Minibinder variants against a carboxymuconolactone decarboxylase family protein

The surface covered by this 84-residue minibinder was a mostly helical face of a carboxymuconolactone decarboxylase family protein from Chloroflexota. All structures and binding effects were computed, not measured, and could be mistaken.

Target sequence: MGELTVYSFKVDKEQLDHAKRFFERQGTPLQHSMRDLIGVAADCEKCLELHEEDASLSELQSAFATLLANCKATWYLNSLIREAVMKIAKISKVPLDYISNVLGEAQRVKPAVRRI

Starting binder sequence: SDLERRRELLREVIREIIAMFKNFSENYPSSKKYVDKLIKQAEEIKNDPNMDIEKASKQLLIILIQFVFIKYVFVKFFAFLDNQ

Backbone model:
Amino acid sequence: MGELTVYSFKVDKEQLDHAKRFFERQGTPLQHSMRDLIGVAADCEKCLELHEEDASLSELQSAFATLLANCKATWYLNSLIREAVMKIAKISKVPLDYISNVLGEAQRVKPAVRRI
Amino acid sequence: SDLERRRELLREVIREIIAMFKNFSENYPSSKKYVDKLIKQAEEIKNDPNMDIEKASKQLLIILIQFVFIKYVFVKFFAFLDNQ
């Protein structure tokens, strides 16, 4: 677990009150939703950073598979994205055993994704 | 040639990715501004007659990473189209 910090900024109070009610209707506190959003953005940025550091195609695909496994999103849409990644890997001649193991492991660890 | 065959296979994958993006923007209209930028980038890769397979593959993965973020934001926070 990394070091925790506080970041604050001003927002319109009425907009914030409406946003809080919106997240309450979804059953998730605003604070938890913002923390999850920051985490997803950070994981996306790490993948972009690997690309800028000339990471190999297989390293990018592995980082992408980890990101996708950590995103709690619709199962159907996640499966379309995973299939596109697999096809790209096959066309690029990246070893399929490596990609299949990473994607399969992530899928087995996250079976609770129940949405389209 | 093997190279041109692989280019055409990748173009077919790109067409599938663009179809997925268009379908998503229809289900989440507020995302259209952001998704359209990704479609334009994917179209540019698809339409390159001298496509470098490795470079194009990396670019497509970056496009897909950005789409994952867009998907997370709009599905999580605008679940009006979620039929649960």
């Amino acid at each position: 677990m990394g070091e925790l910090t506080v970041y604050s900024f001003k927002v319109d109070k009425e907009q914030l009150d409406h946003a809080k009610r919106f997240f309450e209707r979804q059953g998730t506190p605003l604070q938890h939703s913002m923390r999850d959003l920051i985490g997803v953005a950070a994981d996306c940025e790490k993948c972009l950073e690997l690309h800028e550091e000339d990471a190999s195609l297989s390293e990018l695909q592995s980082a992408f598979a980890t990101l996708l496994a950590n995103c709690k999103a619709t199962w159907y849409l996640n499966s379309l994205i995973r299939e596109a990644v697999m096809k790209i890997a096959k066309i690029s001649k990246v070893p399929l055993d490596y990609i299949s193991n990473v994607l399969g492991e992530a899928q087995r660890v996250k079976p609770a994704v129940r949405r389209i | 040639s093997d190279l041109e065959r692989r280019r055409e296979l990748l173009r077919e994958v790109i067409r599938e990715i663009i179809a997925m993006f268009k379908n998503f923007s229809e289900n989440y209209p507020s995302s259209k501004k952001y998704v359209d930028k990704l479609i334009k980038q994917a179209e540019e890769i698809k339409n390159d007659p001298n496509m470098d397979i490795e470079k194009a593959s990396k670019q497509l993965l970056i496009i897909l990473i950005q789409f994952v973020f867009i998907k997370y934001v709009f599905v999580k926070f605008f679940a009006f189209l979620d039929n649960q």

Each trial modified the parent sequence, meaning the best design up to that point, and was compared with it. Residues belong to the binder unless marked as the target's.

Trial 1 combined L9H in helix 1 with L64S in helix 3, and predicted binding appeared diminished. Both removed a leucine, but neither this variant nor the start could be placed reliably on the target, so contacts offered no explanation.

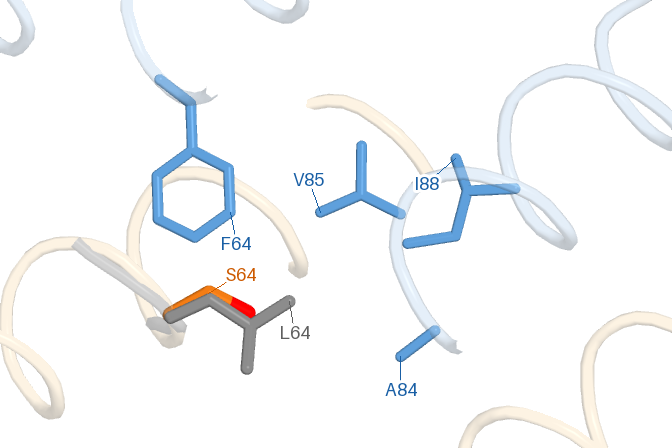
L64S near target F64, A84, V85 and I88, with the old side chain gray, the new one orange and target residues blue. The close-ups each come from a single predicted structure, whose polar contacts are dashed; the text counts only contacts that most of the models share.

In trial 2, S57K and F69L, both in helix 3, were predicted to weaken binding. The placement stayed uncertain, leaving the effects of the added charge and the lost ring unresolved.

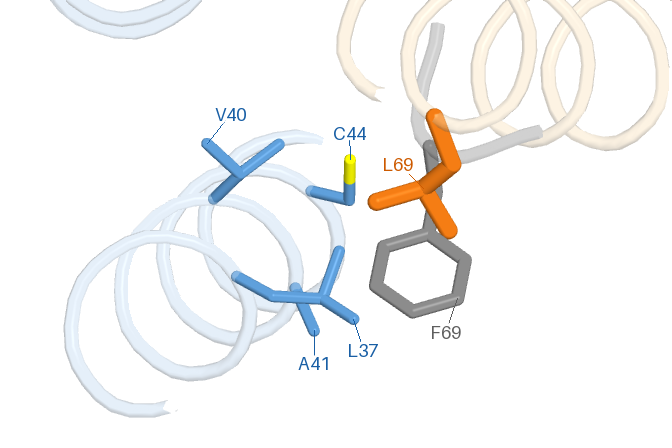
F69L near target L37, V40, A41 and C44.

Trial 3 made V68H in helix 3 and A79P in helix 4, and modelled recognition improved greatly. The binder now had a defined position, with H68 against target F64, L67, L68 and C71, while P79 only grazed target Q26. The ring in that nonpolar pocket seemed the likelier cause, though it was not tested alone. Both substitutions entered the parent sequence.

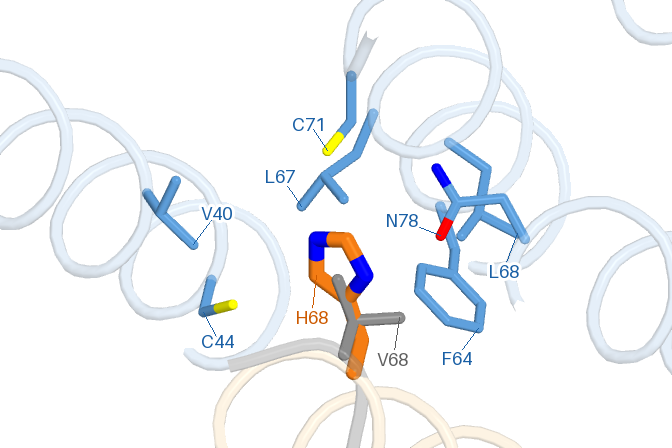
V68H among target F64, L67, L68 and C71.

With I62V in helix 3 and F78S in a loop, trial 4 gave a superior predicted binder. The smaller V62 kept isoleucine's contacts with target L48 and H51, and position 78 had no lasting contact before or after. The contacts did not explain the gain. Both substitutions were carried forward.

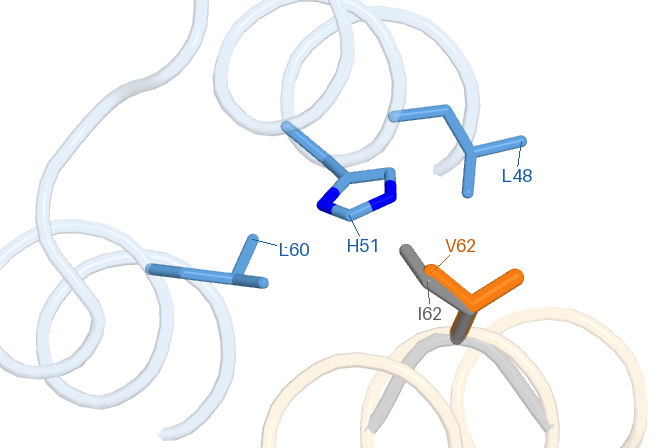
I62V beside target L48, H51 and L60.

With I17N, M20S and L64V, the trial 5 binder was expected to bind far less avidly. In helix 1, I17 had rested on target A84 and M20 on target L80 and I81, while L64 had met target F64 and I81. The variant lost its reliable placement, plausibly because three nonpolar contacts became polar or smaller at once.

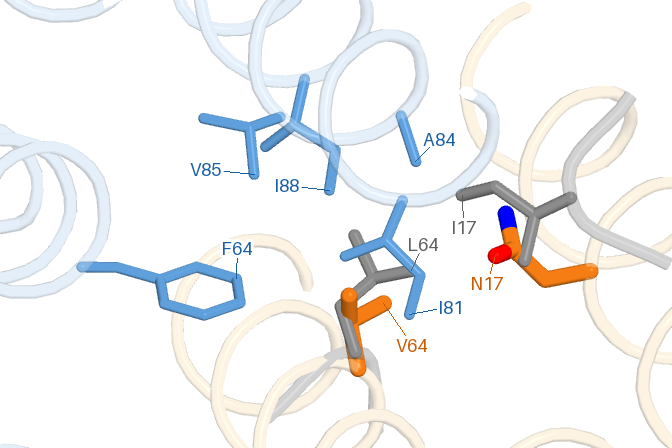
L64V and I17N near target F64, I81 and A84.

Trial 6 introduced H68Y and P79M, and the prediction was that it bound worse. Y68 kept histidine's partners and added target C44, N78 and I81, while M79 stayed marginal. However, F24, L61 and L64 each lost a contact. The tyrosine hydroxyl may have been awkward to bury, or losing the proline may have mattered.

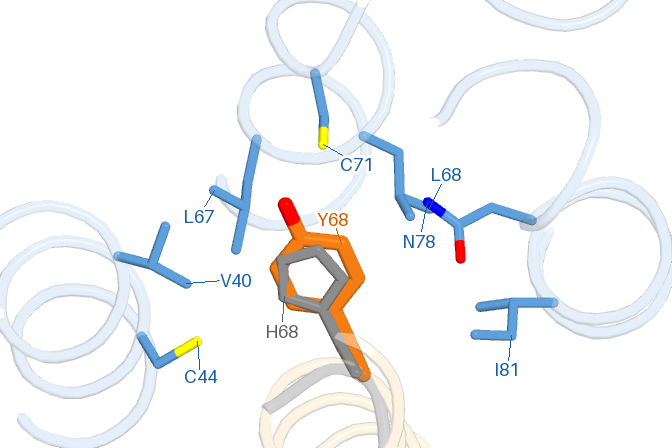
H68Y among target C44, L67, L68, C71, N78 and I81.

In the presence of L9I and H68L, in trial 7, computed binding appeared greatly diminished. Position 9 still touched target I91, but L68 lost target F64 and C71, and K71 lost its hydrogen bond to target T74. Hydrophobicity alone apparently could not replace a flat ring.

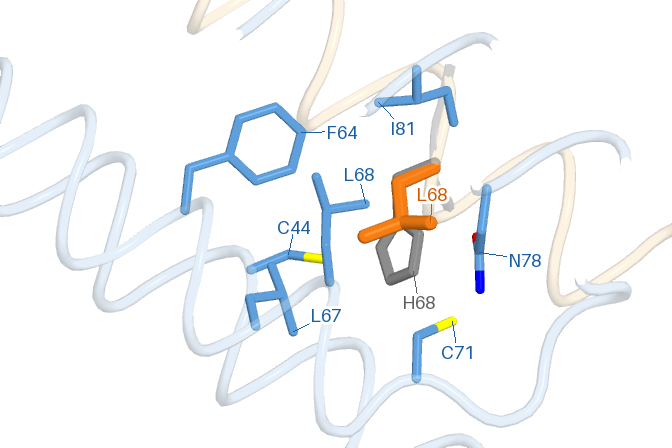
H68L among target F64, L67, L68 and C71.

In trial 8, E16D, S57I and V62L were predicted to weaken binding sharply. The shorter D16 in helix 1 lost the salt bridge to target K87, and L62 kept target H51 but lost target L48. I57 reached beyond target L57 to target I88 and S92, without rescuing the combination.

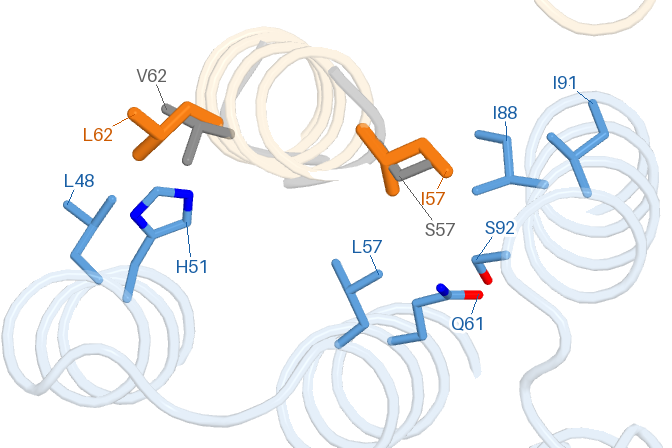
S57I and V62L near target L48, H51, L57, I88 and S92.

Trial 9 made L9W and P79T, and predicted recognition deteriorated. W9 touched target K90 as well as I91, while T79 gave up proline's faint contacts with target F22 and Q26. These small changes did not clearly account for the decline.

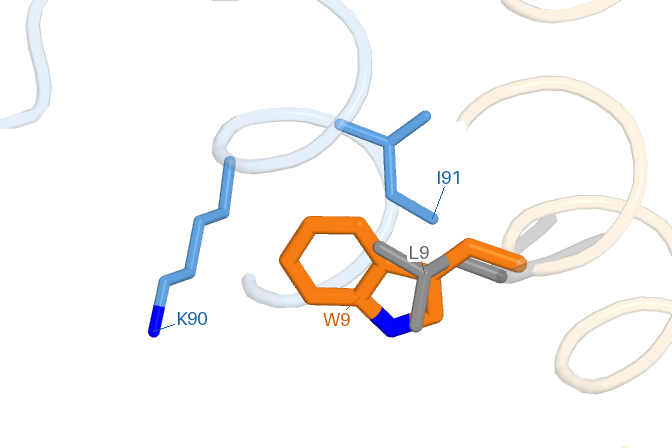
L9W beside target K90 and I91.

With V13L and H68V installed, trial 10 was modelled as a far inferior binder. L13 in helix 1 kept target K87 and added target A84 and I88. V68 met target F64 and I81 but no longer target L67, L68 or C71, suggesting that valine was too short for the pocket.

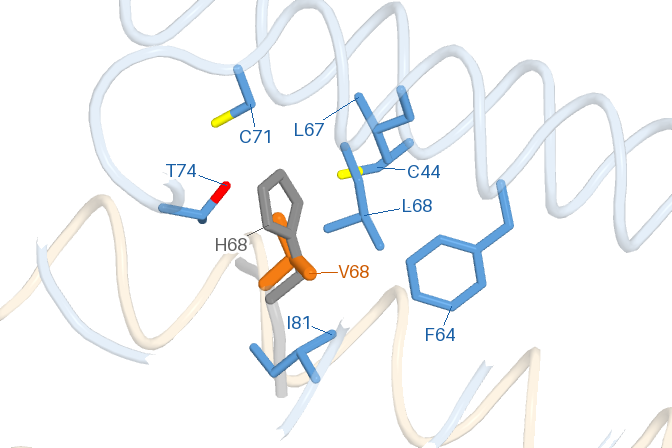
H68V among target F64, L67, L68, C71 and I81.

With L9V and H68I, the trial 11 binder was expected to bind much less avidly. L9 had touched target I91 and H68 had occupied the pocket, but the variant could not be positioned with confidence. Isoleucine, like leucine and valine, seemed a poor replacement for the ring.

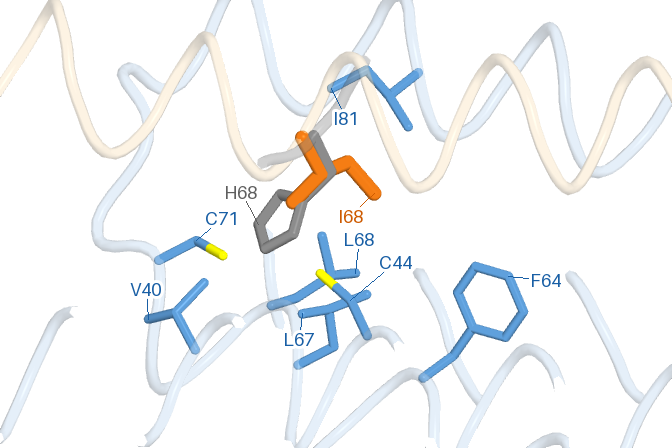
H68I among target F64, L67, L68 and C71.

The trial 12 variant, carrying D2N, K58A and V62R, bound far worse in the predictions. K58 in helix 3 had formed a salt bridge with target D54 and a hydrogen bond to the backbone of target A55, and alanine made neither. R62 lost target H51 and put a charge beside nonpolar target L48. Either change could have been costly, whereas position 2 stayed off the interface.

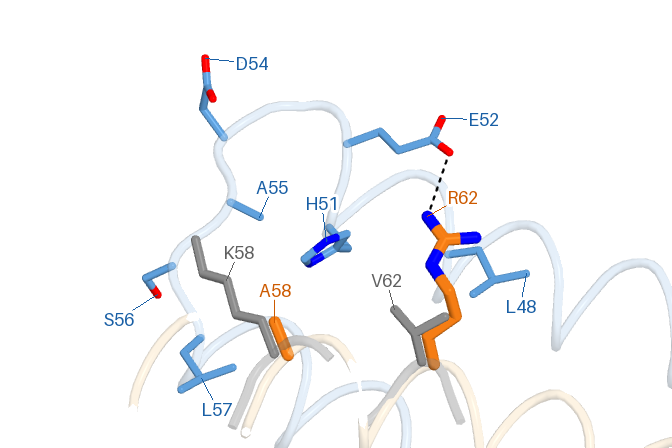
K58A and V62R near target L48, H51, D54 and A55.

In the presence of E16R and F80Y, in trial 13, modelled binding appeared diminished. Position 80 in helix 4 kept its contact with target F22, but R16 replaced the salt bridge to target K87 with neighbouring positive charges. Together with trial 8, this suggested that both the charge and the reach of glutamate mattered.

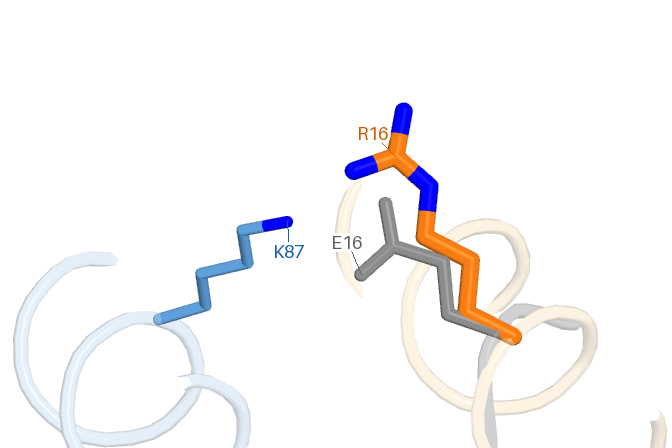
E16R beside target K87.

In trial 14, E54K, K71F and P79A were predicted to weaken binding greatly. In helix 3, F71 still lay against target T74 and L77 but could not form lysine's hydrogen bonds to target T74 and N78. That loss may have outweighed the contacts of K54 with target L57 and A79 with target F22.

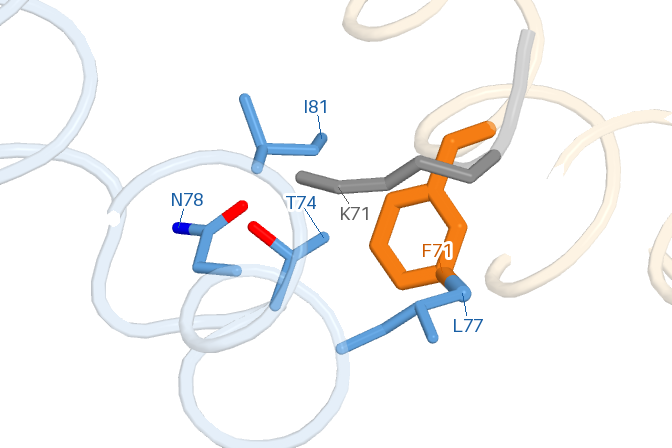
K71F near target T74, L77 and N78.

Trial 15 made L9Q, E44A and K71A, and computed recognition deteriorated. Q9 kept target I91, and position 44 in helix 2 remained off the interface. A71 retained only target L77, again pointing to lysine's lost hydrogen bonds, although H68 gained one to target N78.

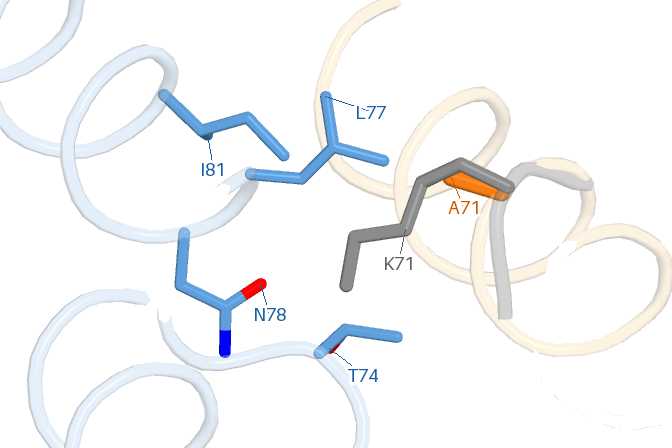
K71A near target T74, L77, N78 and I81.

With L9E, I17V and H68F installed, trial 16 gave a superior predicted binder. E9 still touched target I91, and V17 drew back from target A84. F68 kept histidine's partners and added target V40, C44 and N78. A ring without tyrosine's hydroxyl plausibly suited this mostly nonpolar pocket, though its effect was not isolated. The contacts lost by F24, L61 and L64 in trial 6 were lost here too, so they were unlikely to explain that earlier decline. All three substitutions joined the parent sequence.

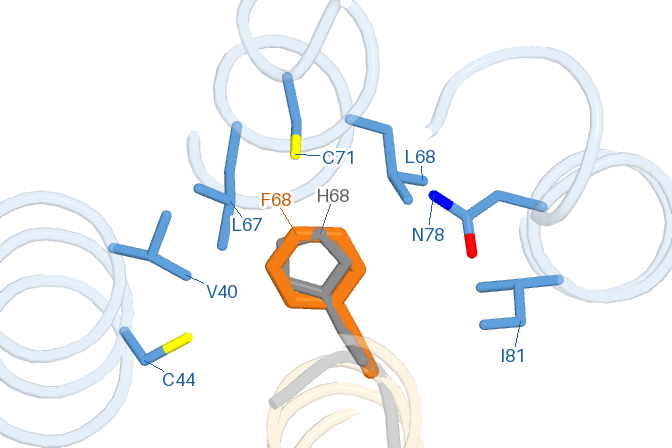
H68F among target V40, C44, L67, L68, C71 and N78.

With D2E and K71A, the trial 17 binder was expected to bind far less avidly. Position 2 lost only a glancing contact with target K93. In this parent sequence K71 had hydrogen-bonded to the backbone of target L77, which A71 scarcely reached. F68 also lost target V40 and N78, so the lysine may have helped seat the ring.

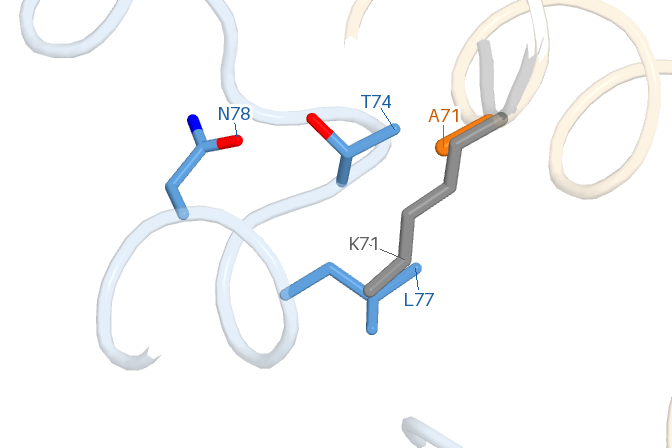
K71A near target T74, L77 and N78.

Trial 18 combined M20W, Y72N and D82T, and the prediction was that it bound far worse. W20 kept target L80 and I81, and position 82 made no lasting contact. Y72 in helix 3 had spanned target L37, V40, C71 and T74, whereas N72 reached only target V40, making the lost ring the likeliest cause.

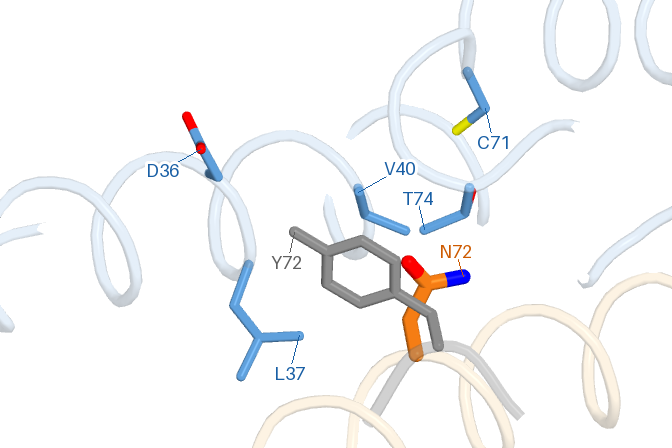
Y72N near target L37, V40, C71 and T74.

The best design overall came from trial 16 and was predicted to bind far better than the start, from which it differed by L9E, I17V, I62V, V68F, F78S and A79P.

Final binder sequence: SDLERRREELREVIREVIAMFKNFSENYPSSKKYVDKLIKQAEEIKNDPNMDIEKASKQLLVILIQFFFIKYVFVKFSPFLDNQ

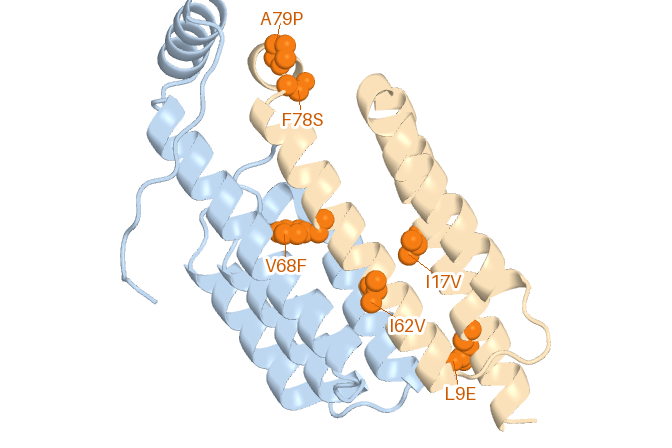
The final complex, with the target pale blue, the binder pale orange and side chains that differ from the start as orange spheres.

The predictions favored a binder that laid the nonpolar face of helix 3 along the target. At its centre was a ring at position 68, with phenylalanine in the best design, enclosed by target F64, L67, L68 and C71. Nonpolar L61, V62, L64 and I65 and aromatic F69 and Y72 extended that face, with M20 contributing from helix 1. Around it, the predictions favored long charged side chains that reached specific partners: E16 to target K87, K58 to target D54 and A55, and K71 to the region of target T74 to N78.

The predictions disfavored variants with aliphatic residues at 68, a small polar residue at 72, shorter or oppositely charged residues at 16, leucine or arginine at 62, or no lysine at 58 or 71. Extra contacts alone did not ensure better predicted binding. Because every trial combined substitutions, each of these preferences remained an inference.